# Designing a minibinder against an FMN reductase-like protein

The target was an NADPH-dependent FMN reductase-like domain-containing protein from Pseudomonadota, possibly a single domain of it.

Target sequence: MAKLLVFSGSTRANSLNAKLAAAAAAIAQQQGADVTLINLADYPASIYNGDDETANGIPESIRQLKKIMAAHDGFIISSPEYNGHIPPLLSNTFSWASRAENDETGMVAYTGKKAAIMGASPGRLGGIRMLPRLRDTLAELGITVVPGFVTLPMATSAFADDGALTNEAAATSTHSLVQRLIASCNA

Starting minibinder, 67 residues: SREIENLKELIRLAERHLAAYLRQAEKEFKDGSISEKEYEGALKYGREFKKGIEESKKELEELEAAQ

All structures and effects on binding described here were inferred by computation, and none was measured.

The binder laid two helices across a site centred on the target's strand residues Val150 and Thr151. From binder helix 1, Leu10, Ala14 and His17 covered target Leu125, Ile128, Arg129 and Phe149, while Tyr21 and Glu28 reached Ser173 and Arg180 on a target helix. From helix 2, Tyr45 met target Thr151, Phe49 rested on target Leu125, and Ser56 and Glu59 held the target's loop residue Arg124.

Each mutant was made from the incumbent, the best design so far, and compared with it.

## 1. L13S and K44E

The mutant with L13S and K44E underperformed in silico. Binder Leu13, in helix 1, had only grazed target Ile128 and Arg129, while Lys44, in helix 2, had leaned on target Ala169. No reliable pose emerged, so neither the smaller side chain nor the charge reversal could be singled out.

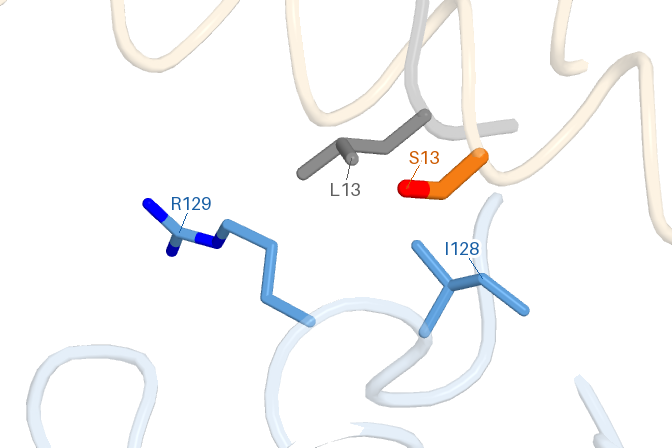
L13S beside target Ile128 and Arg129, with the old side chain gray, the new one orange and target residues blue. These views use one predicted model apiece and draw its polar contacts as dashes; the discussion ignores those that don't recur across predictions.

## 2. Y45N

Y45N came out far behind in the prediction. From helix 2, the tyrosine had hydrogen-bonded to target Thr151, including its backbone, and lain against Ala169. The mutant could not be placed with confidence; asparagine was probably too short to span that gap.

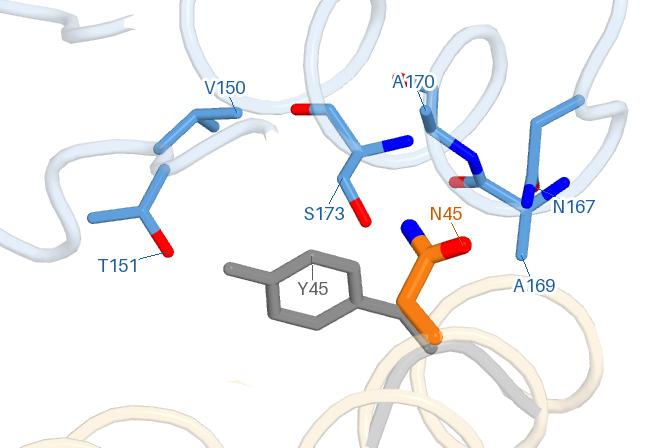
Y45N laid onto the earlier design's pose, near target Val150, Thr151 and Ala169.

## 3. L13Y and Q24F

Together, L13Y and Q24F were inferior by the score. Both put aromatic rings on helix 1, one near target Ile128 and Arg129, the other where binder Gln24 had touched target Pro147. Without a dependable pose, the contacts could not explain the loss.

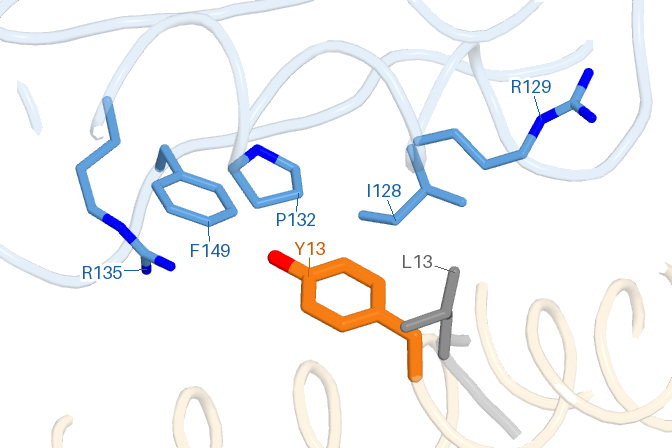
L13Y near target Ile128, Arg129 and Pro132.

## 4. L10E and H17Y

The pair L10E and H17Y outperformed the starting design in silico and gave the new incumbent. Binder Leu10 had rested against target Leu125 and Arg129. Glu10 lay along Ile128 and Arg129 and formed a salt bridge with the arginine, though it also approached the like charge of target Glu81.

Binder Tyr17 kept the histidine's contacts with target Ile128 and Phe149, extended to Thr151 and hydrogen-bonded to the Phe149 backbone. Elsewhere, binder Asn6 and Glu9 picked up target Arg129, while binder Tyr45 lost its bond to the Thr151 side chain. Either substitution could have supplied the gain.

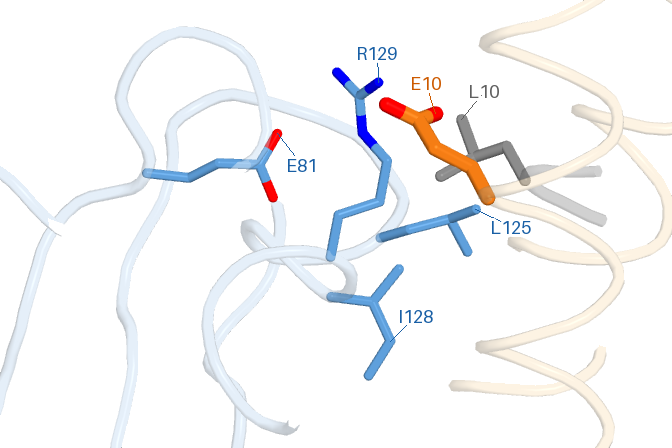
L10E among target Glu81, Leu125, Ile128 and Arg129.

## 5. E9H and S56M

Combining E9H with S56M was expected to hurt badly. Binder Glu9, in helix 1, had formed salt bridges with target Arg129 and Arg133, and Ser56, in helix 2, had hydrogen-bonded to target Arg124. The mutant had no trustworthy pose. Depriving these arginines of their partners was a plausible cause, but the substitutions were not separated.

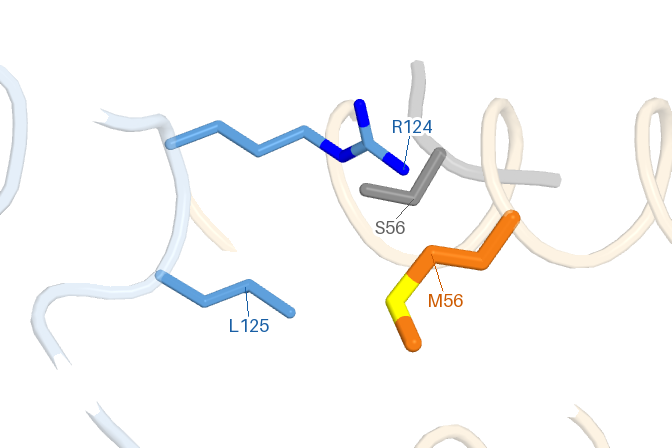
S56M beside target Arg124 and Leu125.

## 6. G41M and G52N

With G41M and G52N, the design came out ahead in the prediction, and both were carried forward. These helix 2 glycines had scarcely reached the target. Met41 now lay against Glu168, Ala169 and Thr172 on the target helix, while Asn52 met target Arg124 and hydrogen-bonded to its backbone. Binder Glu55 also gained a salt bridge to Arg124.

The pair probably helped by filling empty space, and replacing flexible glycines may also have steadied the helix.

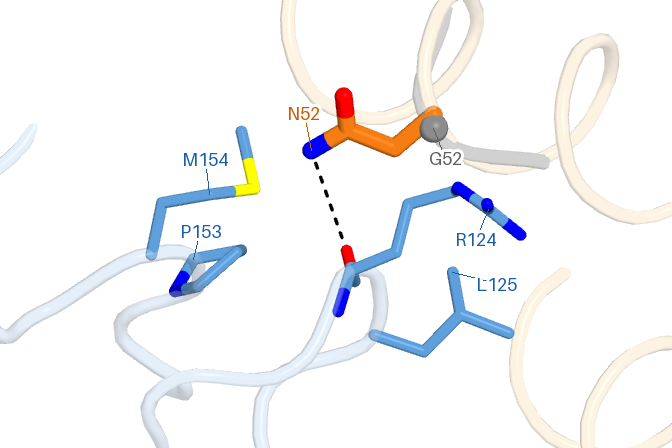
G52N near target Arg124, Leu125, Pro153 and Met154.

## 7. E28Q

E28Q was about level by the score, so the incumbent stayed. The helix 1 glutamate's salt bridge to target Arg180 became a hydrogen bond with some packing, apparently a fair exchange. Binder Gln24 gained contact with target Pro147, while binder Glu10 lost target Ile128.

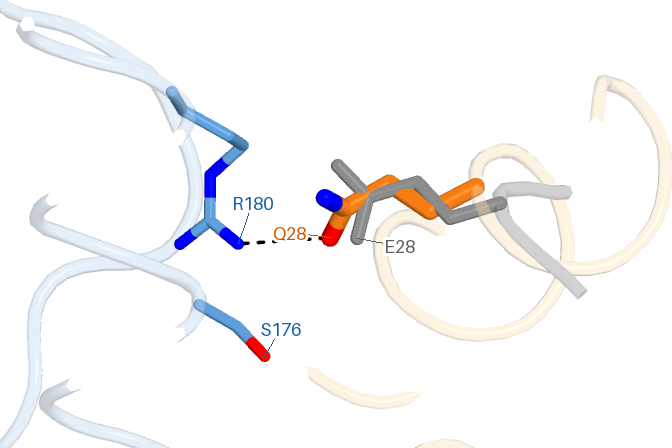
E28Q beside target Ser176 and Arg180.

## 8. E28D

The prediction hardly moved with E28D, which was not kept. Although shorter by a methylene, aspartate preserved the salt bridge to target Arg180, perhaps because the long arginine side chain could adjust.

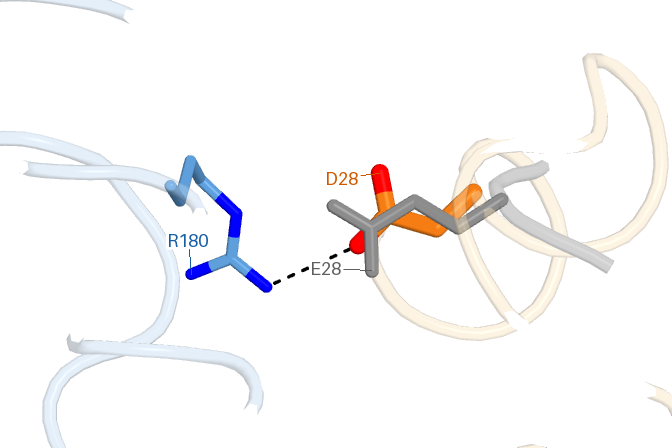
E28D facing target Arg180.

## 9. E48V

E48V underperformed the incumbent in silico. Binder Glu48, in helix 2, had hydrogen-bonded to target Asn167, whereas valine found no lasting partner. Binder Lys44 also lost touch with target Ala169. A short, nonpolar side chain could not replace that bond, which probably explained the decline.

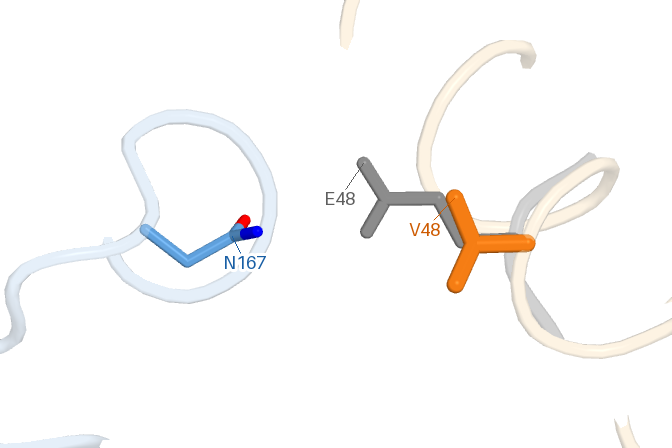
E48V near target Asn167.

## 10. L13Y

On its own, L13Y was superior by the score and joined the incumbent. By now binder Leu13 sat against target Ile128, Arg129 and Pro132. Tyrosine retained those contacts and added a hydrogen bond to Arg133, suggesting that a ring with a polar tip suited this partly hydrophobic, partly charged patch.

Binder Tyr17 also gained a bond to the target's Thr151 backbone, and binder Gln24 met target Pro147. Binder Glu10 traded target Ile128 for Leu125, and binder Asn6 released target Arg129. The same substitution had been in mutant 3, whose loss may therefore have reflected Q24F or the earlier background.

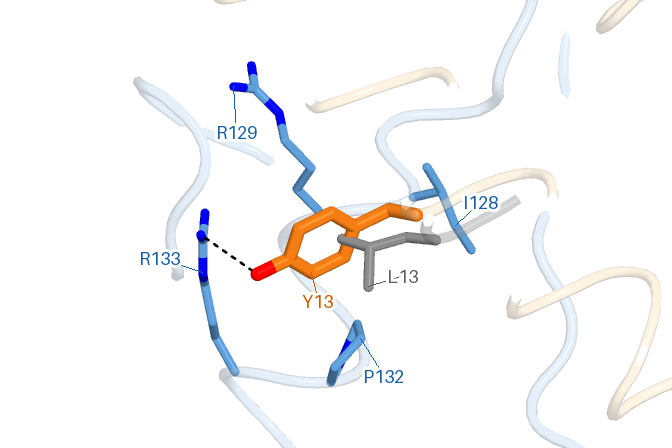
L13Y among target Ile128, Arg129, Pro132 and Arg133.

## 11. Y45S

Y45S was expected to hurt severely. Binder Tyr45 had covered target Val150 and bonded to the Thr151 backbone, but serine merely brushed Ala169 and Ser173. Binder Tyr17 lost its backbone bonds too, and binder Gln24 left target Pro147. As with asparagine, a small polar group seemed unable to replace the ring's bulk and reach.

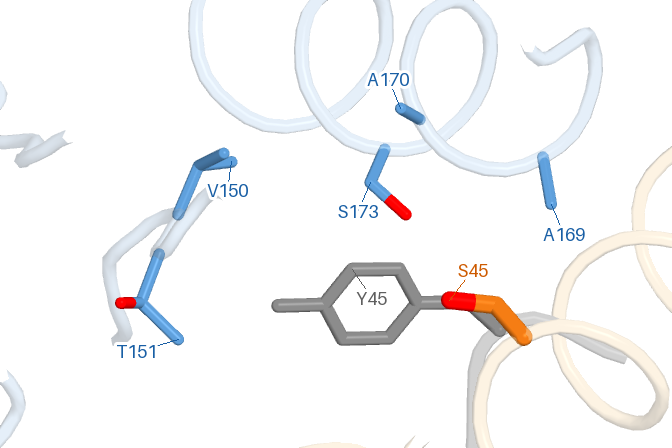
Y45S near target Val150, Thr151, Ala169 and Ser173.

## 12. E10Y and Y17Q

The mutant carrying E10Y and Y17Q fell far behind in the prediction. Binder Glu10 had touched target Leu125 close to Glu81, and binder Tyr17 had engaged target Ile128, Phe149 and Thr151. No pose was dependable. Any relief of charge repulsion was apparently outweighed, though the blame could not be divided.

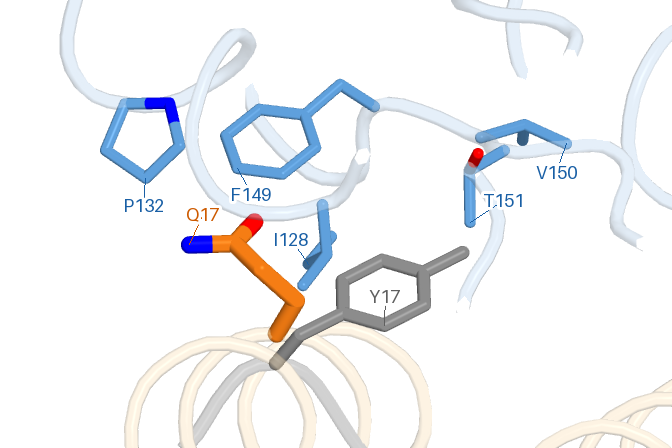
Y17Q laid onto the earlier design's pose, near target Ile128, Phe149 and Thr151.

## 13. Y17S

By the score, Y17S was greatly inferior. Serine only skimmed target Ile128, giving up the tyrosine's packing and its bonds to the Phe149 and Thr151 backbone. The binder shifted, and its Glu10, Tyr21 and Glu38 lost packing against target Leu125, Ser173 and Thr172, respectively. Tyr17 thus appeared to help position both helices.

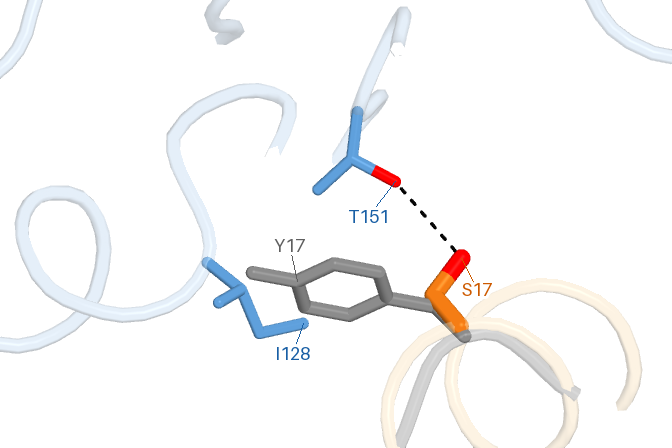
Y17S near target Ile128 and Thr151, with the old binder laid onto the new pose.

## 14. Y17T

Y17T underperformed by a wide margin in silico. Threonine still touched target Ile128 and Phe149, but lost Thr151 and the backbone hydrogen bonds. Partial packing seemed insufficient without tyrosine's long reach to the target backbone.

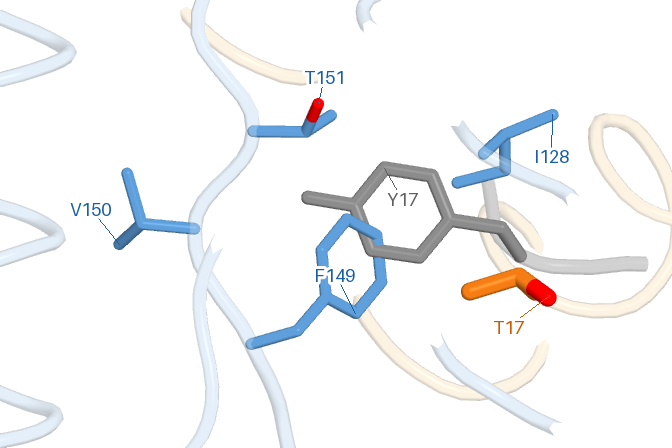
Y17T beside target Ile128, Phe149, Val150 and Thr151.

## 15. E28D and N52D

E28D with N52D came out far behind in the prediction. Binder Asp28 kept the salt bridge to target Arg180, while Asp52 stayed against target Arg124 but lost the backbone hydrogen bond. Binder Tyr17 lost its bond to target Thr151, and binder Glu10 left target Leu125. New links from binder Asn6 and Glu10 to target Arg129, and from the binder's Ser33 backbone to target Gln179, did not compensate.

Since E28D had been neutral in an earlier incumbent, N52D was the likelier cause, although it was never tested alone. Unlike asparagine, a charged aspartate side chain cannot donate a hydrogen bond to a backbone carbonyl.

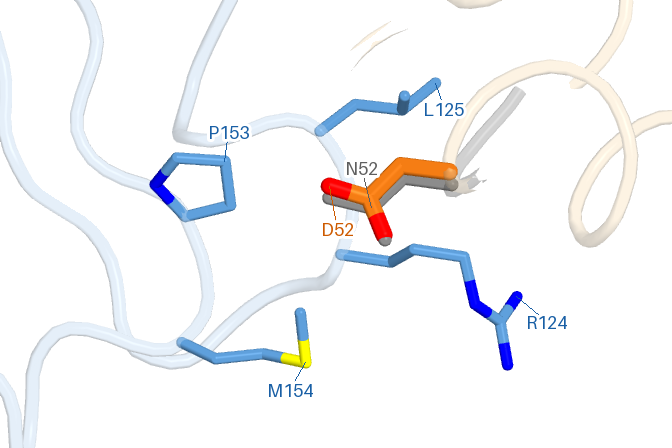
N52D near target Arg124, Leu125, Pro153 and Met154.

## The final design and what the target favored

The best design was mutant 10, which carried L10E, L13Y, H17Y, G41M and G52N. It far outperformed the start in silico and had a confidently predicted interface.

Final sequence: SREIENLKEEIRYAERYLAAYLRQAEKEFKDGSISEKEYEMALKYGREFKKNIEESKKELEELEAAQ

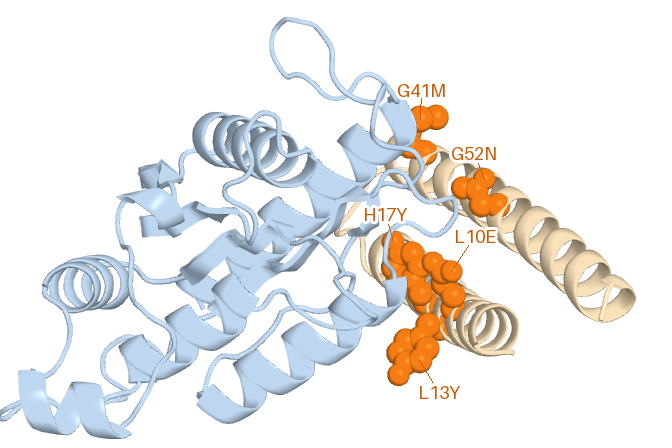
The final complex, with the target pale blue, the binder pale orange and side chains that differ from the start as orange spheres.

Above all, the predictions favored tyrosines at binder positions 17 and 45, long enough to cover the target's Phe149–Thr151 stretch and hydrogen-bond to its backbone. Around them, they favored tyrosine at 13 reaching target Arg133, a hydrogen-bonding side chain at 48 for target Asn167 and, as a pair, methionine at 41 and asparagine at 52 in place of glycines.

Acidic or polar partners appeared to suit the target's arginines, and binder position 28 accepted glutamate, aspartate or glutamine. The value of binder Glu10 alone remained unresolved. The predictions argued against shrinking either central tyrosine, putting valine at 48, replacing binder Glu9 and Ser56 together and, less certainly, turning the amide at 52 into an acid.